A nanobody against the ferredoxin-type protein NapF

How can a binder grip a surface made largely of loops, where charged side chains, small nonpolar patches and exposed backbone lie close together? This site on NapF, a protein from Alphaproteobacteria, poses that problem for a nanobody. All structures and effects described here are model predictions, and none has been checked by experiment.

Target sequence: MTTQHSRRNFLRGQLSRPEAPLMRPPGAQARFSQLCTGCGDCLRACPEAILIRQPDAPEPALPLVDFSQGACTFCGACAEACETGALRPEAVPDWPWTATITDTCLSLVGISCRACEDACEPRAIRFRLMTGGRAAPTLDPAQCTGCGECAITCPAGAVSFEQRESLTEAVR

Starting nanobody: EVKLVESGGGLVQPGGSLRLSCAASGSISSFLVIGWYRQTPGKQRDLVADITNDGELYYGDSVKGRFTISRDNTKNTVYLQMNSLKPEDTAVYYCYGENRSYNYYWGQGTQVTVSS

The two are predicted to dock like this:
Amino acid sequence: MTTQHSRRNFLRGQLSRPEAPLMRPPGAQARFSQLCTGCGDCLRACPEAILIRQPDAPEPALPLVDFSQGACTFCGACAEACETGALRPEAVPDWPWTATITDTCLSLVGISCRACEDACEPRAIRFRLMTGGRAAPTLDPAQCTGCGECAITCPAGAVSFEQRESLTEAVR
Amino acid sequence: EVKLVESGGGLVQPGGSLRLSCAASGSISSFLVIGWYRQTPGKQRDLVADITNDGELYYGDSVKGRFTISRDNTKNTVYLQMNSLKPEDTAVYYCYGENRSYNYYWGQGTQVTVSS
């Protein structure tokens, strides 16, 4: 890997950045990249039209959820259309993604904004008043369905998604 | 940043055995699945075997009963024990993994040659 690696500053810079999560459609299985053929049936089946092909990916470009296009209703149509088992309908409720509100939130710098709280049907997002006219968003992952409504409405792009992983998930 | 590094390849006679190792630079417990593909020149990579984070095993039909995949989380390593090797098992063997964010990683490959 080498010579090298100095090519270095690009590779270093790229390697030191966190990799963006690949939010596969609801129902995604552990062997998703092996099972998915890139056929596009799930994209065509989604009534909300929120599935895209991964940009800048080698062919075949596999599906991702893009919450800039809309929110997920967890209807399961994508998994029902999947014939390889890469998406399974019974796993749609096990959607592992939750929202995280980042430090670019306007309310943290005193600009009045509650758009994500207003959009969140499960009421997973609350704001706590702070001094100086600021307010800190808090998100309760136990209440968050991962639907993406907060991301659509955020004017600062301050919503990202992460999987909550139990430390005891290894069961070992 | 996660890197997978294979070792244990080499030349072996038919009927012989090899054990491949795949060491992960990050914790292998962060993978939903980790395992092995193989590729012969001019062909697509074939899935050989893998193991999921909850211990579910998969073996390709051509290797069932001869190959065994195992995982040692304390050594951060996945092993492929290959017994009863045949000339058709000759290939470059790649470790691969898919993490919880569905990012997919390949090792550099290790050559296995089964020849008398």

Residues are numbered sequentially along each chain, without an antibody numbering scheme. Mutations are always in the nanobody, and each mutant is compared with the working design, the best so far.

What does N103L, in CDR3, do to the starting design?

Prediction: The mutation is neutral, and the working design stays. Leucine keeps asparagine's packing against target Glu19 and Leu22 but cannot hydrogen-bond to the backbone of target Ala20. As the pose shifts, binder Glu56 gains a backbone hydrogen bond to target Arg31, while binder Tyr105 leaves target Glu19 and binder Glu98 loses its bond to the Ser33 side chain. These changes may roughly cancel.

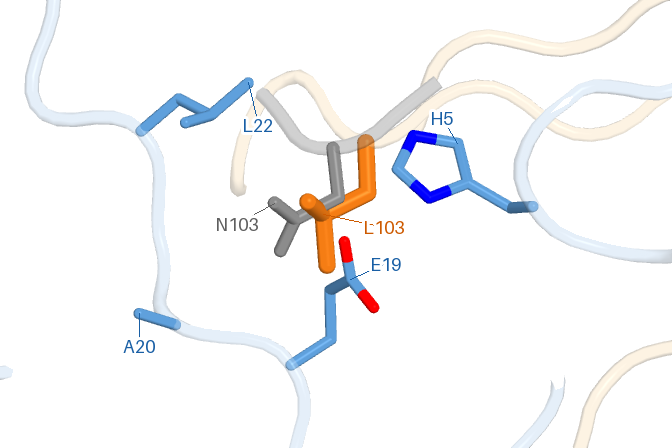
N103L beside target Glu19, Ala20 and Leu22, with the old side chain gray, the new one orange and target residues blue. Here and below, any dashes link polar atoms that lie close in one sampled model; the text follows the consensus of the predictions, so the two can differ.

What follows from the CDR3 charge reversal E98K?

Prediction: Affinity is much lower, and no reliable pose emerges. Glu98 accepts hydrogen bonds from the target's backbone at Phe32 and Ser33 and from the Ser33 side chain. Lysine's amine is a donor and presumably cannot take over that role.

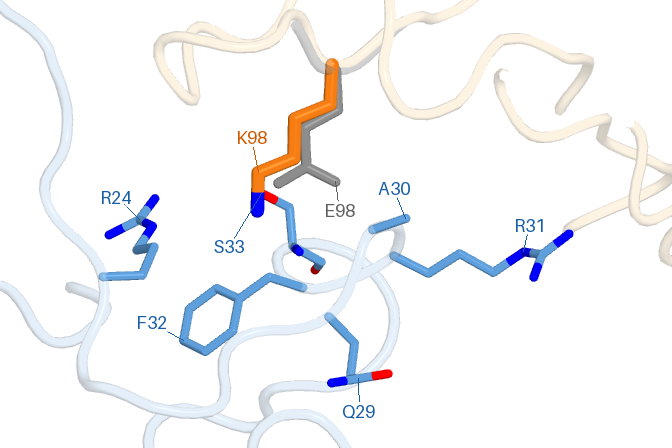
E98K overlaid on the earlier pose, near target Arg31, Phe32 and Ser33.

How does Y102H, also in CDR3, fare?

Prediction: It is strongly deleterious, leaving the binding mode uncertain. Tyr102 lies against target Arg24, Ala28 and Phe32 and hydrogen-bonds to the Ala28 backbone. The shorter histidine probably cannot both fill that space and reach the backbone.

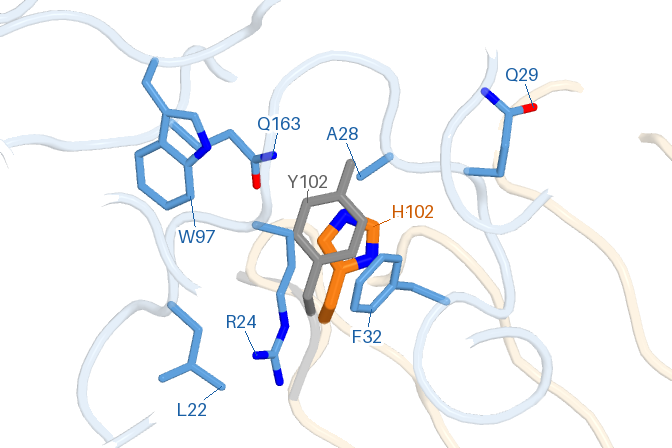
Y102H with target Arg24, Ala28 and Phe32.

What is the effect of N103I?

Prediction: Affinity falls sharply, with no dependable pose. Losing the hydrogen bond to target Ala20 is unlikely to be the whole cause, since leucine loses it too. Isoleucine branches at the beta carbon, next to the backbone, which may distort the loop.

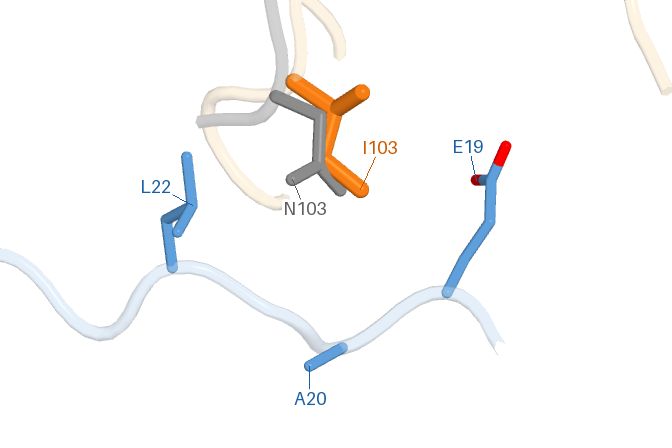
N103I with target Glu19, Ala20 and Leu22.

What happens with D50N/N103L, spanning CDR2 and CDR3?

Prediction: The pair is strongly deleterious, and its placement is unresolved. Asp50 packs against target Arg31 and forms a salt bridge with it, which uncharged asparagine cannot do. Because N103L alone is neutral, the lost charge is the likely cause, though the mutations could interact.

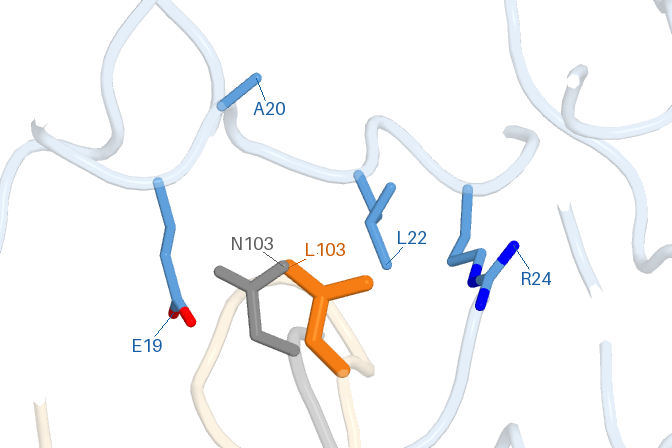
N103L from the double mutant, overlaid on the earlier pose near target Glu19, Ala20 and Leu22.

How does CDR1 respond to L32F?

Prediction: Affinity is lower, and the pose becomes doubtful. Leu32 rests on target Ala30, and a rigid aromatic ring may fit poorly against that small patch.

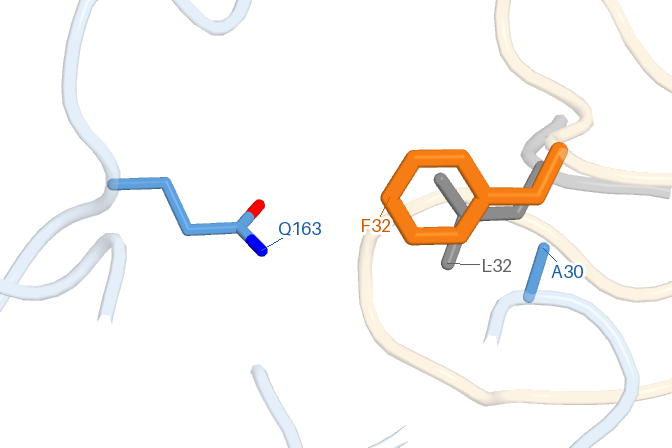
L32F with target Ala30 and Gln163.

What does S101I do in CDR3?

Prediction: It is highly deleterious and gives no trustworthy complex. Ser101 touches target Pro21 and pairs backbone to backbone with target Leu22. Such close approach may leave little room for a branched side chain.

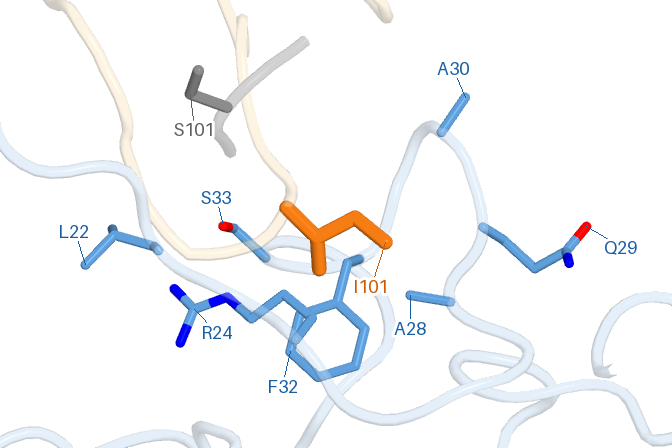
S101I overlaid on the earlier pose, near target Leu22, Arg24 and Phe32.

And the double mutant E98L/S101E?

Prediction: Affinity is far lower, without a settled pose. Leucine cannot accept Glu98's hydrogen bonds from target Phe32 and Ser33, while glutamate brings bulk and charge to the position beside target Pro21. Either could be responsible.

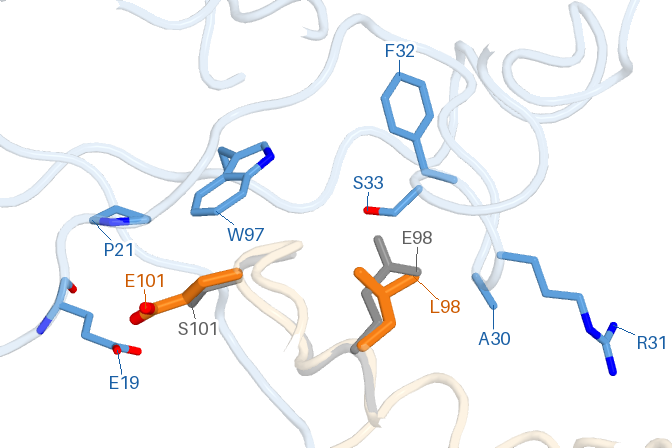
E98L/S101E overlaid on the earlier pose, near target Pro21, Phe32 and Ser33.

What comes of S101V?

Prediction: The mutation is strongly deleterious, again with no clear binding mode. Valine is smaller than isoleucine but shares its beta branch, so it too may disturb the backbone pairing with target Leu22. Loss of serine's hydroxyl could also matter.

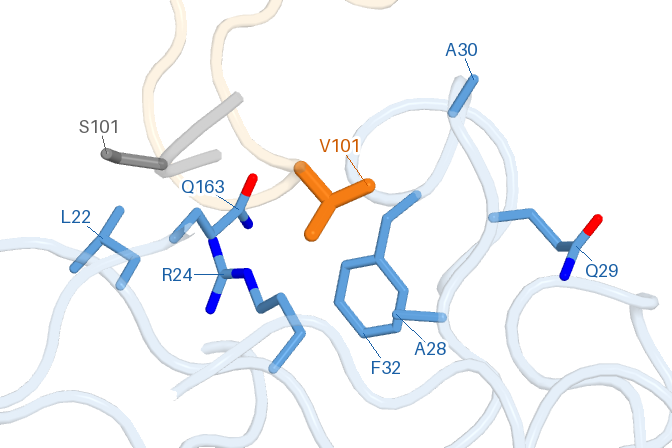
S101V overlaid on the earlier pose, near target Leu22, Arg24 and Phe32.

What is the effect of V33L in CDR1?

Prediction: Affinity is much higher, and this mutant becomes the working design. Valine touches only target Arg31, whereas the longer leucine also reaches Gln34, plausibly filling spare room between them. In the shifted pose, binder Thr52 meets Arg31, binder Glu98 hydrogen-bonds to Gln34, and binder Tyr102 bonds to the target Gln29 backbone. The apparent price is the packing of binder Asp50 on Arg31 and Tyr96 on Gln34, along with Glu98's bond to the Phe32 backbone.

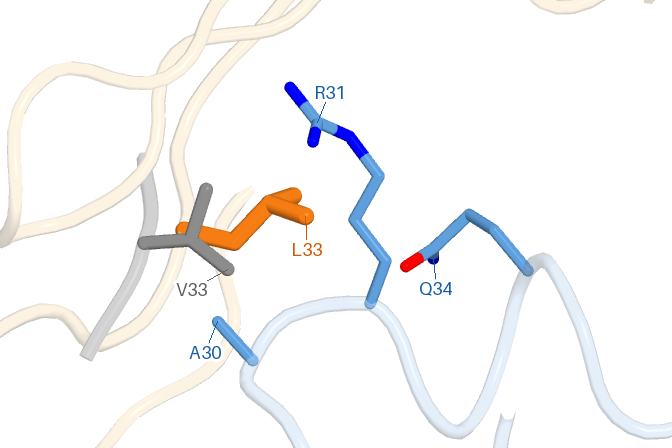
V33L with target Ala30, Arg31 and Gln34.

How does T52I, in CDR2, fare on this background?

Prediction: It is beneficial and is carried forward. Both residues pack against target Ala30 and Arg31, but isoleucine replaces a hydroxyl with hydrocarbon, which probably suits alanine's methyl and arginine's aliphatic stem. The pose moves: framework Tyr37 gains a hydrogen bond to target Gln34, while binder Tyr102 loses its bond to Ala28 and its contact with Phe32.

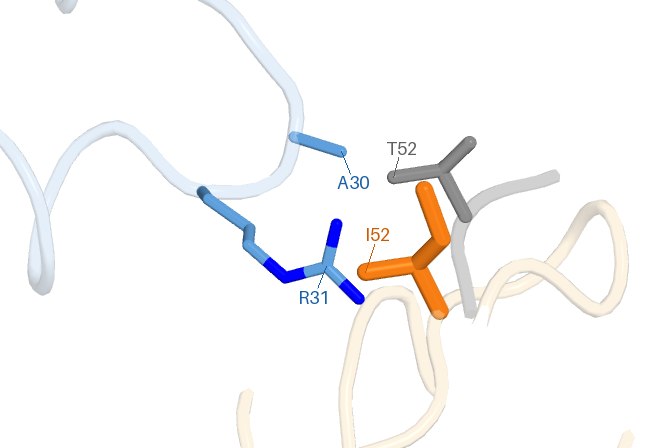
T52I with target Ala30 and Arg31.

What does Y102K do?

Prediction: Affinity drops steeply, and no convincing pose is found. Tyr102 now lies on target Arg24 and hydrogen-bonds to the Gln29 backbone. Lysine removes the broad ring and brings a positive charge near arginine, both plausible penalties.

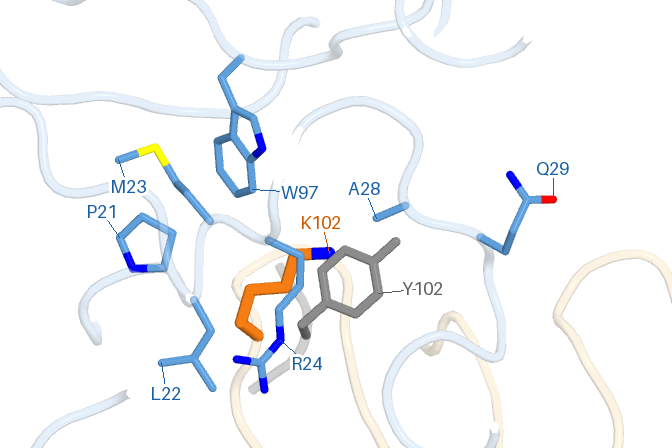
Y102K overlaid on the earlier pose, near target Leu22, Arg24 and Gln29.

What follows from E98T?

Prediction: It is strongly deleterious, with the docking left uncertain. Glu98 now hydrogen-bonds to target Ser33 and Gln34, at the start of a helix. Threonine is polar, but it is uncharged and probably too short to reach them.

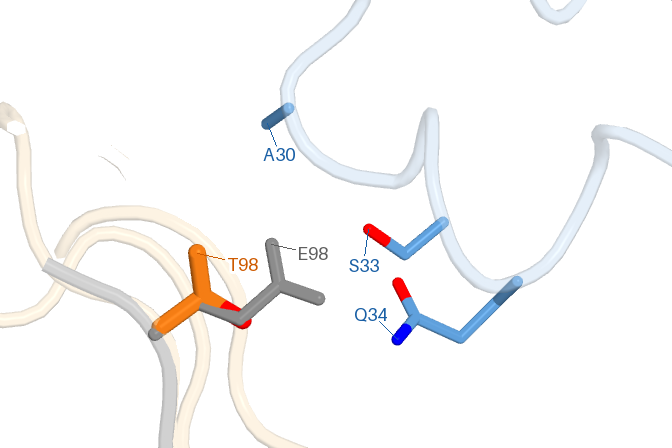
E98T overlaid on the earlier pose, near target Ser33 and Gln34.

How does the single mutation D50Q fare?

Prediction: Affinity is much lower, and the pose is unreliable. Glutamine is longer than aspartate and cannot make the salt bridge to target Arg31. Together with the D50N/N103L result, this suggests that an amide is a poor substitute for the charge.

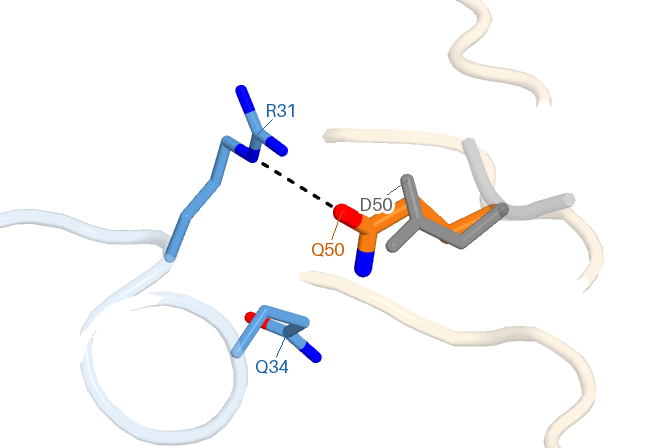
D50Q with target Arg31 and Gln34.

What about E98Y?

Prediction: The mutation is highly deleterious and yields no firm pose. Tyrosine's bulky ring and neutral hydroxyl seem unable to reproduce the carboxylate's bonds to target Ser33 and Gln34. Every replacement tried here removes that carboxylate, the simplest shared explanation.

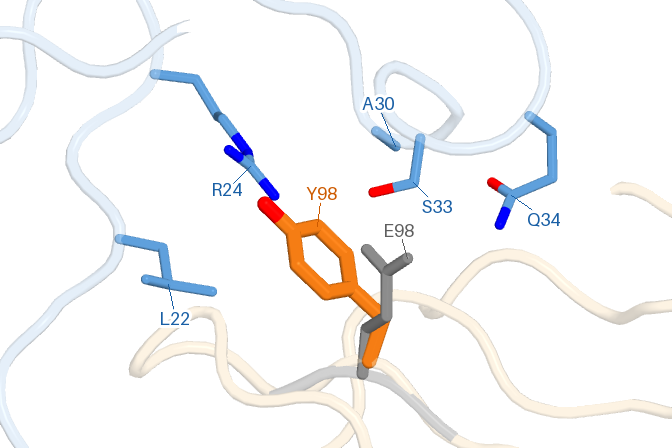
E98Y overlaid on the earlier pose, near target Ala30, Ser33 and Gln34.

What is the effect of L32Q/R100Y, in CDR1 and CDR3?

Prediction: Affinity is higher, and both mutations join the working design. Gln32 packs on target Ala30 as leucine did, and Tyr100 keeps the backbone hydrogen bond to target Gln163. Arg100's original salt bridge to target Glu169 is already absent before this step. Binder Tyr102 regains its bond to the Ala28 backbone and its contact with Phe32, which may explain the gain, but neither mutation can be credited alone.

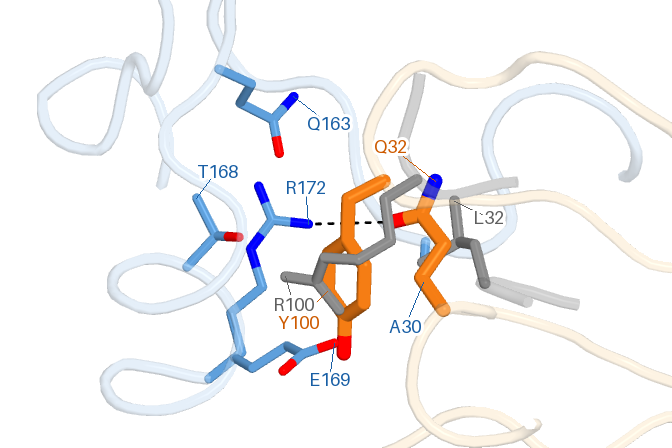
L32Q/R100Y with target Ala30, Gln163 and Glu169.

What does Y104A do in CDR3?

Prediction: It is beneficial and is kept. By now Tyr104 only grazes target Leu22 and Pro58, and alanine makes no lasting contact with the target. The pose shifts, but the contacts do not explain the improvement.

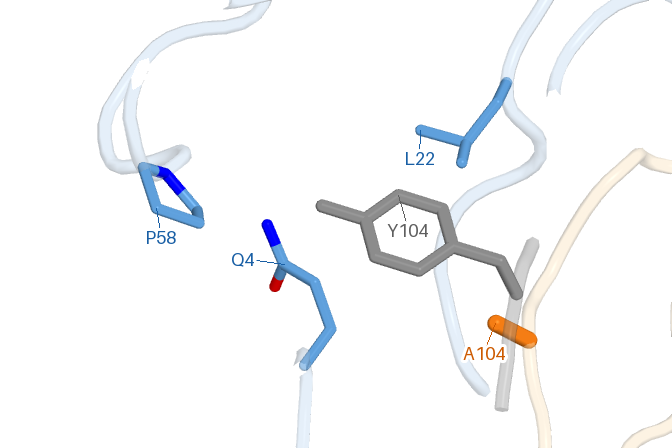
Y104A with target Leu22 and Pro58.

The best design overall carries L32Q/V33L/T52I/R100Y/Y104A. Its predicted affinity is much higher than that of the start, and its interface is modelled with confidence.

Final nanobody: EVKLVESGGGLVQPGGSLRLSCAASGSISSFQLIGWYRQTPGKQRDLVADIINDGELYYGDSVKGRFTISRDNTKNTVYLQMNSLKPEDTAVYYCYGENYSYNAYWGQGTQVTVSS

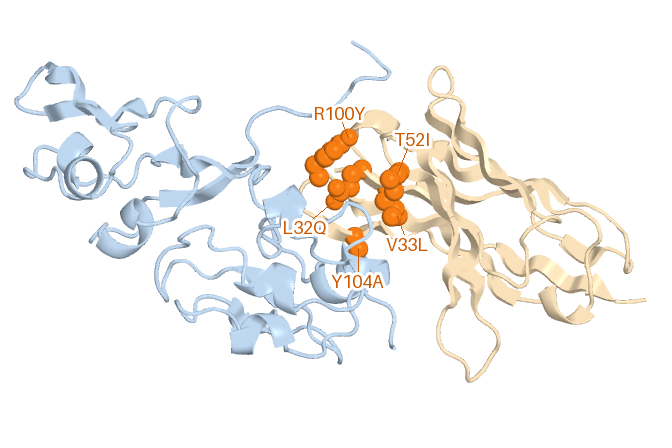
The final complex, with the target pale blue, the binder pale orange and the side chains that differ from the start as orange spheres.

What, then, does NapF want from a binder? Around target Ala30, Arg31 and Gln34, the predictions favor aliphatic packing from binder Leu33 and Ile52 beside an acidic Asp50. Binder Glu56 also pairs with Arg31, and framework Tyr37 and Leu47 meet Gln34, though these positions are not varied. In CDR3, they favor glutamate at 98 for target Ser33 and Gln34, a small serine at 101 where the backbone pairs with target Leu22, and tyrosine at 102 to cover target Arg24 and Phe32 while bonding to nearby backbone.

Gln32 and Tyr100 are favored as a pair, position 103 accepts asparagine or leucine, and alanine is preferred to tyrosine at 104. The predictions argue against removing the acids at 50 and 98, beta branching at 101 or 103, histidine or lysine at 102, and phenylalanine at 32.